The target is a small peptidoglycan-associated lipoprotein from Salipaludibacillus, or possibly one domain of it. Its binding site combines a helical surface with neighbouring loop and strand residues.

Target sequence: MLGKLNRWVMVMSLISFFCILSSCSNTKNISDNYPFLNDTEDNAPVTLLFSNESDLAEEHIYYDALIDVQQSYPDKLSNVIVISQEEDELIDYYNIDTYPTLLILDDLHIKLRIEGPQGLANIYEEVEFILLNSLEKAS

Starting design, a 68-residue minibinder: NNSLFQLKVRRAIVRGKELLKELKERGGSDDLISMIEEAIADLKENPDDEEVYLKLDDIIDYIAEILQ

The two are predicted to dock like this:
Amino acid sequence: MLGKLNRWVMVMSLISFFCILSSCSNTKNISDNYPFLNDTEDNAPVTLLFSNESDLAEEHIYYDALIDVQQSYPDKLSNVIVISQEEDELIDYYNIDTYPTLLILDDLHIKLRIEGPQGLANIYEEVEFILLNSLEKAS
Amino acid sequence: NNSLFQLKVRRAIVRGKELLKELKERGGSDDLISMIEEAIADLKENPDDEEVYLKLDDIIDYIAEILQ
Repeated sequence: MLGKLNRWVMVMSLISFFCILSSCSNTKNISDNYPFLNDTEDNAPVTLLFSNESDLAEEHIYYDALIDVQQSYPDKLSNVIVISQEEDELIDYYNIDTYPTLLILDDLHIKLRIEGPQGLANIYEEVEFILLNSLEKAS
Repeated sequence: NNSLFQLKVRRAIVRGKELLKELKERGGSDDLISMIEEAIADLKENPDDEEVYLKLDDIIDYIAEILQ
């Protein structure tokens, strides 16, 4: 009787544990498939550049601006992650319809969105403003 | 550092591909096309190599001057 009861208790405990795991399955988010969105060093903002390999025109201007920002503020700009046009889930999540698109994210929320062909000074100044003002406010 | 260098590598590859496209559209010399194609491929295969990066960067400057 005791051994039979212990076995049933163990079975019921395992079933309860699986039910708890199933309850968590409804909390999926975009970072489940894109872990780099959560894995930032020292809570630095995440910088994404959405690129279309079929239309690279003027994309180098974005790199010019980002290089200038990195040189001016070496500790403020996180690694830039280039997102292929084939990443349909991420593209749909952030509603990307123009290339290139630069996003700066804080905890998945868009702090900056720059879309399409832009001048170097405009990209630099918008990125600089976010890095200096958003990060300082958060600290 | 590695972050800044990787931005420069990406810029060089993108800029190189743009120049390659323009060379082909203008009927540029096969020698110039081959030179930039090989430099782009070399950097893609060796993205951490500064000498390979500087070679492509120099070729970009040279071809961009010709296309002005």

The binder's first helix lies along the site, running from target Gln70 and Asn79, past Ile67 and Tyr63, to His60 and Leu56. All structures and outcomes here are computed predictions, not laboratory measurements. Each mutant is made from the best design so far, the incumbent, and compared with it.

The first mutant changes Lys8 to Val and Arg11 to Ile, and its predicted binding is far weaker. In the starting design, both binder residues rest against target Ile67, while Arg11 also touches target Tyr63 and forms a salt bridge with Asp64. Losing that charge pair may matter, as may placing β-branched residues in a helix, but the mutant has no reliable pose and the edits cannot be separated.

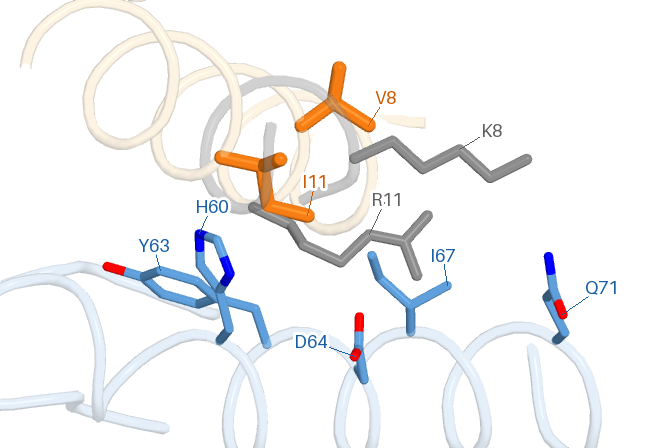
Lys8 to Val and Arg11 to Ile near target Tyr63, Asp64 and Ile67, with old side chains gray, new ones orange and target residues blue. Only one of the repeated predictions is pictured each time, with dashes for its possible hydrogen bonds; a bond that most other predictions lack is treated as absent in the text.

Changing Ser3 to Val is predicted to improve binding. Near the start of the binder's first helix, serine's hydrogen bond to target Asn79 gives way to valine packing against target Gln70 and Ser78. A small nonpolar group apparently suits this edge of the site better than a hydroxyl. Val3 is carried forward.

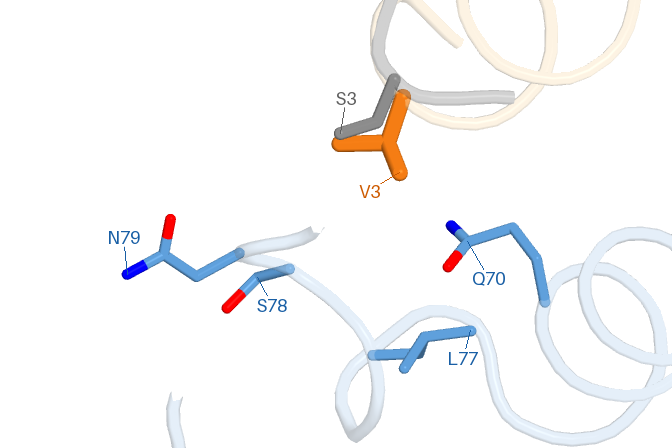
Ser3 to Val beside target Gln70, Ser78 and Asn79.

With Leu7 to Ile and Glu18 to Lys, the modelled interaction gets much weaker. Binder Leu7 sits in a hydrophobic patch formed by target Tyr63, Leu66, Ile67 and Val80. Binder Glu18 touches target Leu56 and hydrogen-bonds to His60 and the backbone of Glu58. Altered branching or the reversed charge could be responsible, but the mutant cannot be placed with confidence.

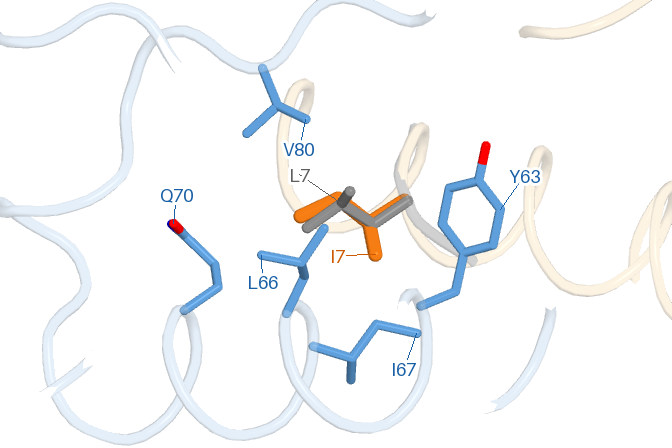
Leu7 to Ile, overlaid on the earlier pose, among target Tyr63, Leu66, Ile67 and Val80.

The mutant carrying Lys8 to Leu and Glu18 to Met is a better predicted binder. Leu8 keeps the contact with target Ile67. Met18 gives up the glutamate's hydrogen bonds and lies against target Leu56 and Ala57, while binder Val14 gains contact with target Tyr63. Nonpolar packing may outweigh the lost polar bonds, although neither edit can be credited alone. Both join the incumbent.

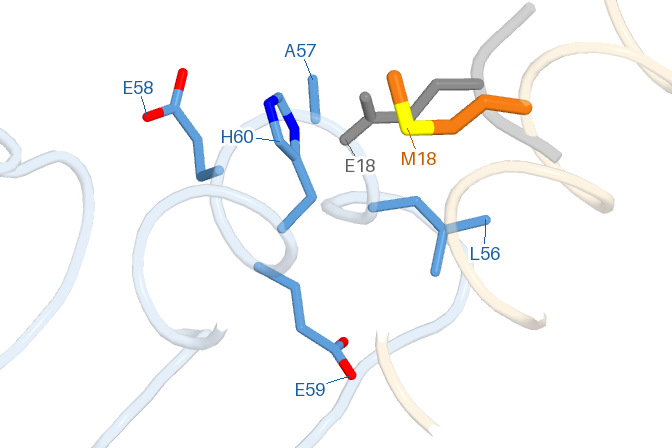
Glu18 to Met with target Leu56, Ala57, Glu58 and His60.

Leu7 to Phe is predicted to impair binding. The ring retains target Leu66, Ile67 and Val80 and reaches Gln70 and Leu77, but loses Tyr63. Since both side chains are hydrophobic, the result suggests that shape matters more than added bulk in this patch. Leu7 stays.

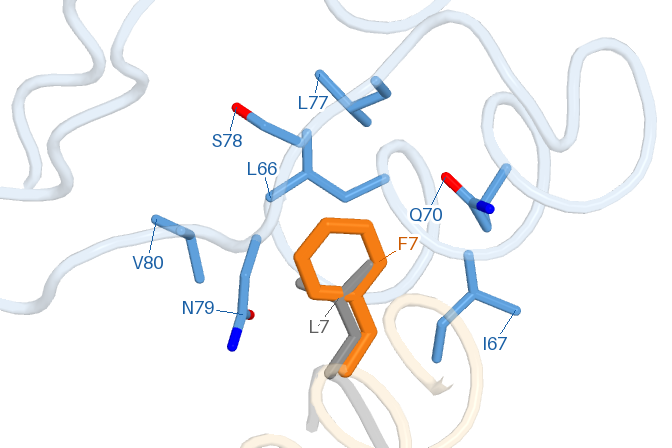
Leu7 to Phe among target Leu66, Ile67, Gln70, Leu77 and Val80.

Pairing Leu7 to Arg with Arg10 to His gives a far poorer predicted binder. The incumbent's Arg10 lies against target Tyr63 and Val82, beside the patch that its Leu7 fills. No dependable pose emerges for the mutant. The cost of burying a charge at position 7 is a plausible cause, though the shorter histidine may contribute.

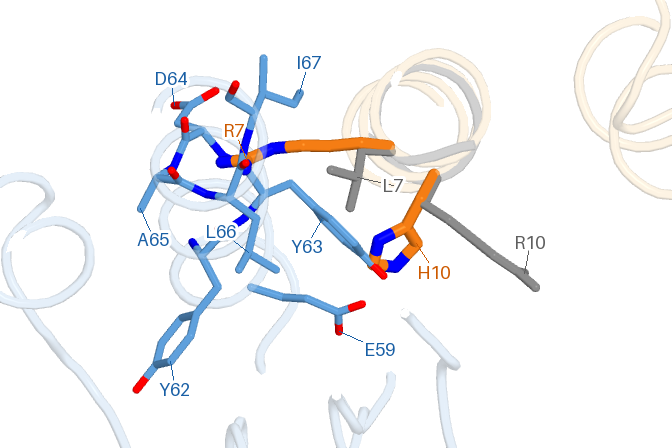
Leu7 to Arg and Arg10 to His, overlaid on the earlier pose, near target Tyr63, Leu66 and Ile67.

Asp57 to Ile leaves predicted binding about the same. This position is in the binder's third helix, and neither side chain makes a lasting contact with the target, which probably explains why so large a chemical change has so little effect. The edit is not kept.

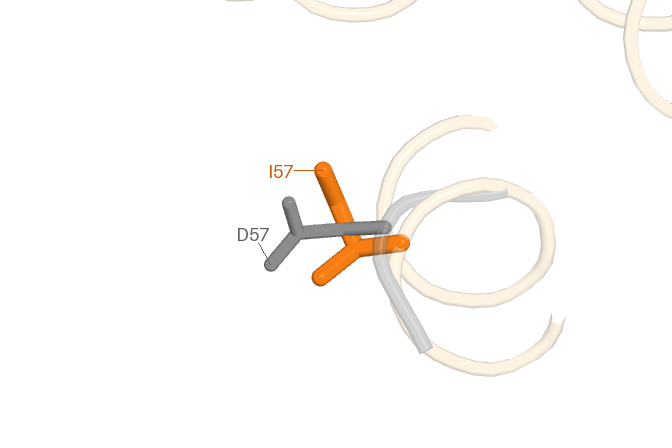
Asp57 to Ile on the binder, with no target residue close enough to be drawn.

When Leu4 to Glu accompanies Leu7 to His, predicted binding is much weaker. Binder Leu4 ordinarily leans on target Gln70 and Gln71, one helical turn from Leu7. Making both leucines polar probably strips this end of the helix of its hydrophobic face, but the mutant's placement is too uncertain to show new contacts.

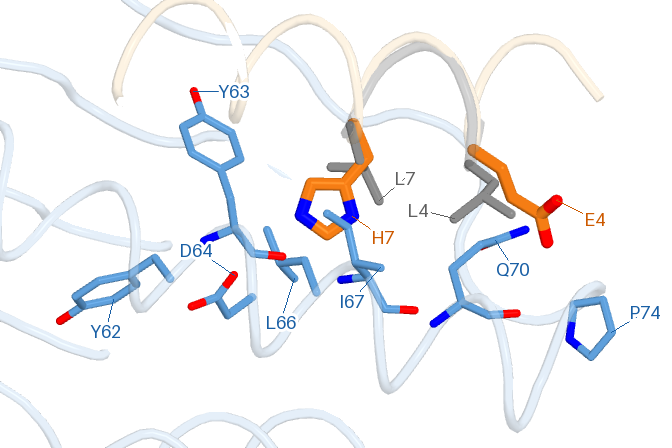
Leu4 to Glu and Leu7 to His, overlaid on the earlier pose, near target Tyr63, Ile67 and Gln70.

A mutant with Arg11 to Tyr alone is predicted to bind far worse. Tyrosine still touches target Tyr63 and Ile67 and also lies against His60 and Asp64, but it cannot form arginine's salt bridge to Asp64. Aromatic packing seems a poor substitute for that charge pair, a reading that also fits the earlier mutant containing Ile11.

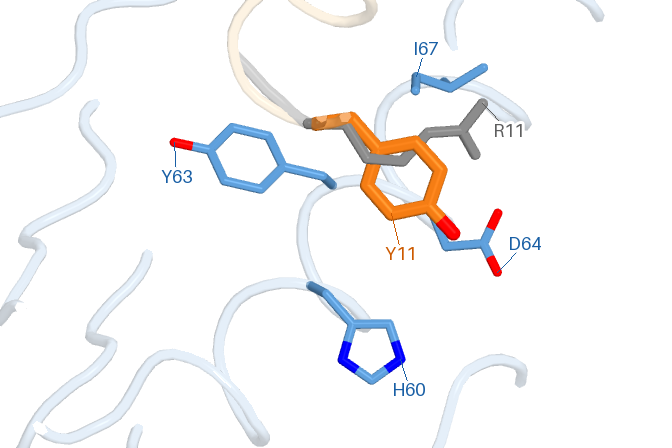
Arg11 to Tyr with target His60, Tyr63, Asp64 and Ile67.

Together, Leu4 to Val and Gln6 to Met make the modelled interaction weaker. The shorter Val4 keeps target Gln70 but loses Gln71. Met6 reaches target Val80 from a position that had no steady contact. The added packing may fail to repay the loss at position 4, though the individual effects are unresolved.

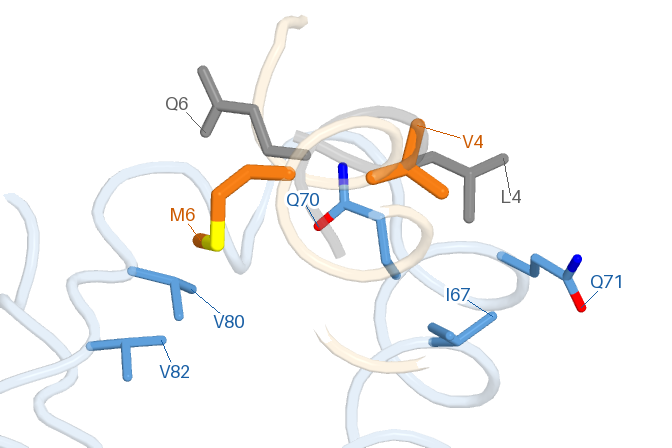
Leu4 to Val and Gln6 to Met near target Gln70, Gln71 and Val80.

With Arg10 to Gln and Arg15 to Glu, predicted binding is stronger. Gln10 preserves the packing against target Tyr63 and Val82. Binder Arg15, which in the incumbent forms a salt bridge with target Asp64, is replaced by a glutamate that touches and hydrogen-bonds to target His60. Elsewhere, binder Leu7 gains target Gln70, and binder Leu8 loses target Ile67. The new hydrogen bond may help, as may less crowding of positive charge around binder Arg11. Both edits are carried forward, with their shares of the gain unknown.

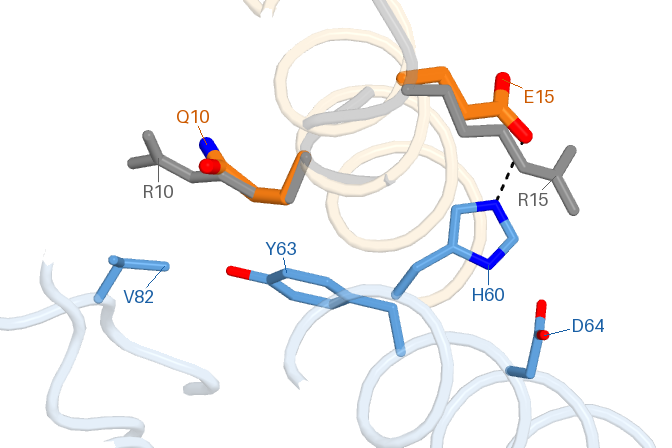
Arg10 to Gln and Arg15 to Glu with target His60, Tyr63, Asp64 and Val82.

Combining Gln10 to Met and Met18 to Phe yields a poorer predicted binder. Met10 adds target Val80 to Tyr63 and Val82, and Phe18 keeps target Leu56 and Ala57. However, binder Val3, Leu7 and Val14 lose touch with target Ser78, Tyr63 and His60, respectively. The new side chains may fit locally while shifting the helix as a whole.

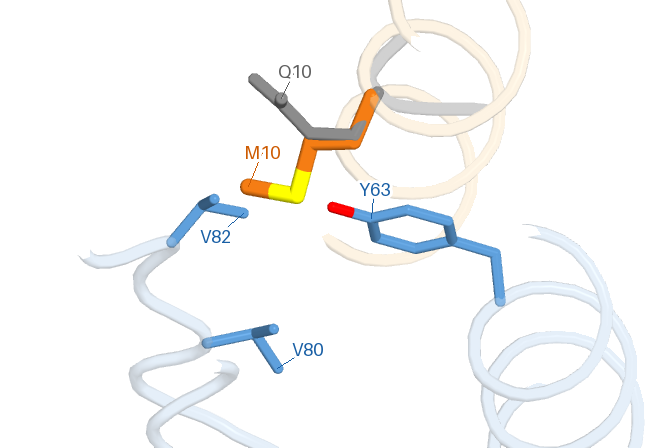
Gln10 to Met beside target Tyr63, Val80 and Val82.

After the edits Gln10 to Lys and Lys24 to Glu, the modelled interaction is essentially unchanged. Lys10 meets target Tyr63 and Val82, as glutamine and arginine do, suggesting that these contacts depend on the side chain's aliphatic stem. Binder position 24 has no stable contact in either form. The incumbent stands.

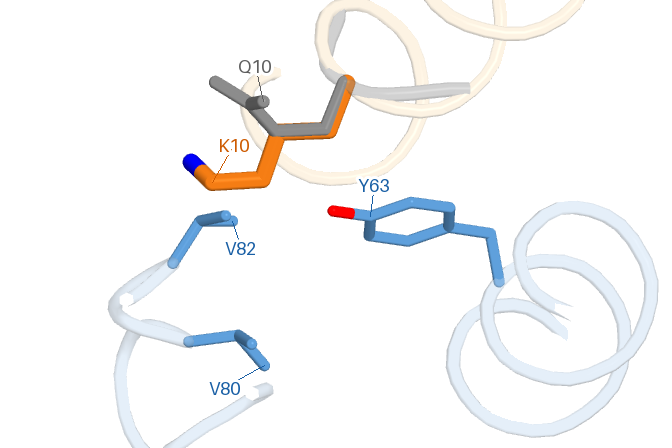
Gln10 to Lys beside target Tyr63, Val80 and Val82.

Leu4 to Val, this time with Glu15 to Ile, is predicted to impair binding greatly. Val4 again loses target Gln71. Ile15 only grazes target His60 and cannot supply the hydrogen bond, and binder Leu7 loses target Gln70. Both mutants containing Val4 fare poorly, which casts suspicion on that edit, but neither isolates it.

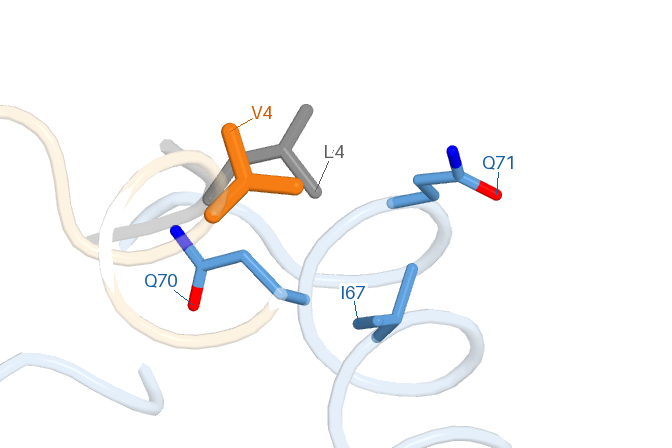
Leu4 to Val near target Ile67, Gln70 and Gln71.

The Leu7 to Glu mutant is predicted to bind much worse. Leucine here contacts target Tyr63, Leu66, Ile67, Gln70 and Val80, whereas glutamate leaves the binder without a trustworthy pose. A carboxylate would probably shed water in this largely nonpolar patch without finding a compensating partner.

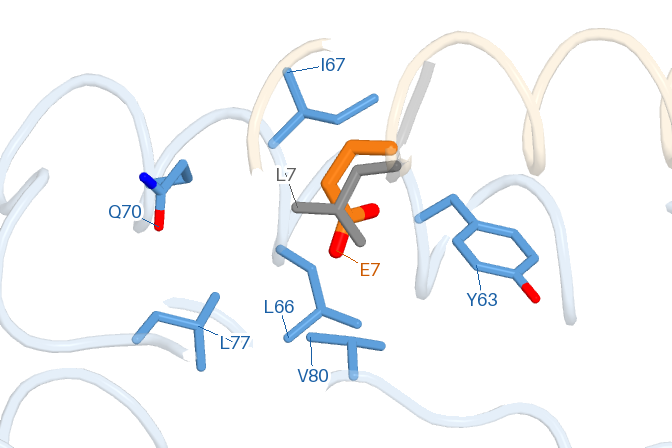
Leu7 to Glu, overlaid on the earlier pose, among target Tyr63, Leu66, Ile67 and Val80.

On its own, Lys24 to Glu makes no appreciable difference to predicted binding. The position lies beyond the contacting stretch of the binder's first helix, and neither residue steadily engages the target. This suggests that Gln10 to Lys, its earlier partner, is also roughly neutral. The edit is not retained.

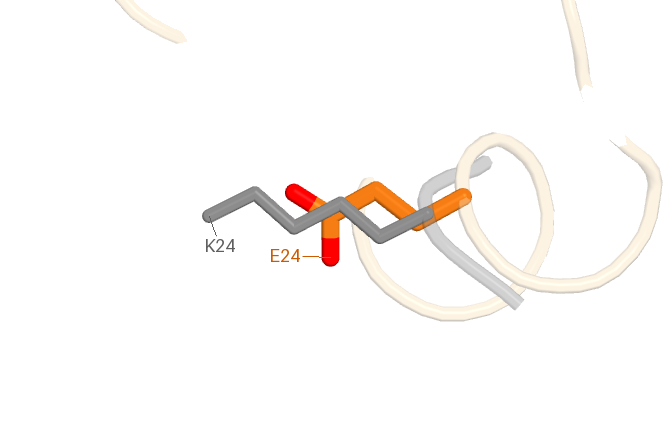
Lys24 to Glu on the binder, with no target residue close enough to be drawn.

The best design carries Ser3 to Val, Lys8 to Leu, Arg10 to Gln, Arg15 to Glu and Glu18 to Met. It is a far better predicted binder than the starting design, and its interface is modelled with confidence.

Final sequence: NNVLFQLLVQRAIVEGKMLLKELKERGGSDDLISMIEEAIADLKENPDDEEVYLKLDDIIDYIAEILQ

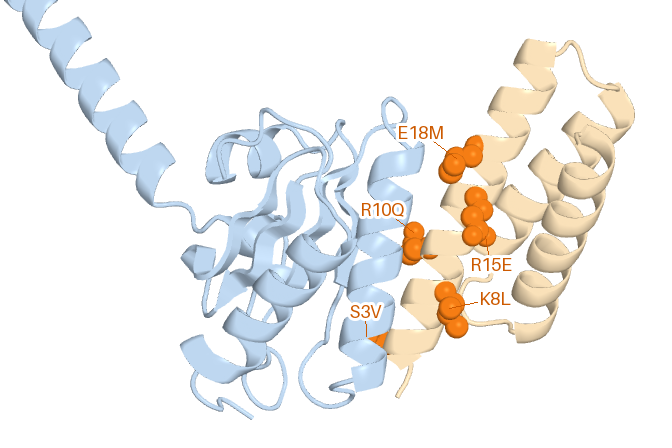
The final complex, with the target pale blue, the binder pale orange and side chains that differ from the start as orange spheres.

Against this target, the predictions favor a helix with a well-fitted hydrophobic face and a few matched polar groups. The clearest preferences are leucine at binder position 7, in the patch around target Tyr63, Leu66, Ile67 and Val80, and arginine at position 11, paired with target Asp64. Valine is preferred to serine at binder position 3. Paired edits lend less direct support to binder Leu4 against target Gln70 and Gln71, binder Glu15 at target His60, and binder Met18 over target Leu56 and Ala57. Binder Leu8 arrives with Met18 but ends without a steady contact, and position 10 accepts a long polar side chain such as glutamine or lysine. Binder Val14, against target Leu56, Glu59, His60 and Tyr63, and binder Lys17, paired with target Glu53, complete the interface but are untested.

The predictions argue against charged, polar or bulkier residues at binder position 7, against giving up the salt bridge at position 11 and, more tentatively, against shortening Leu4 or adding local packing that disturbs contacts elsewhere. The edits tried away from the interface, at binder positions 24 and 57, offer no predicted gain.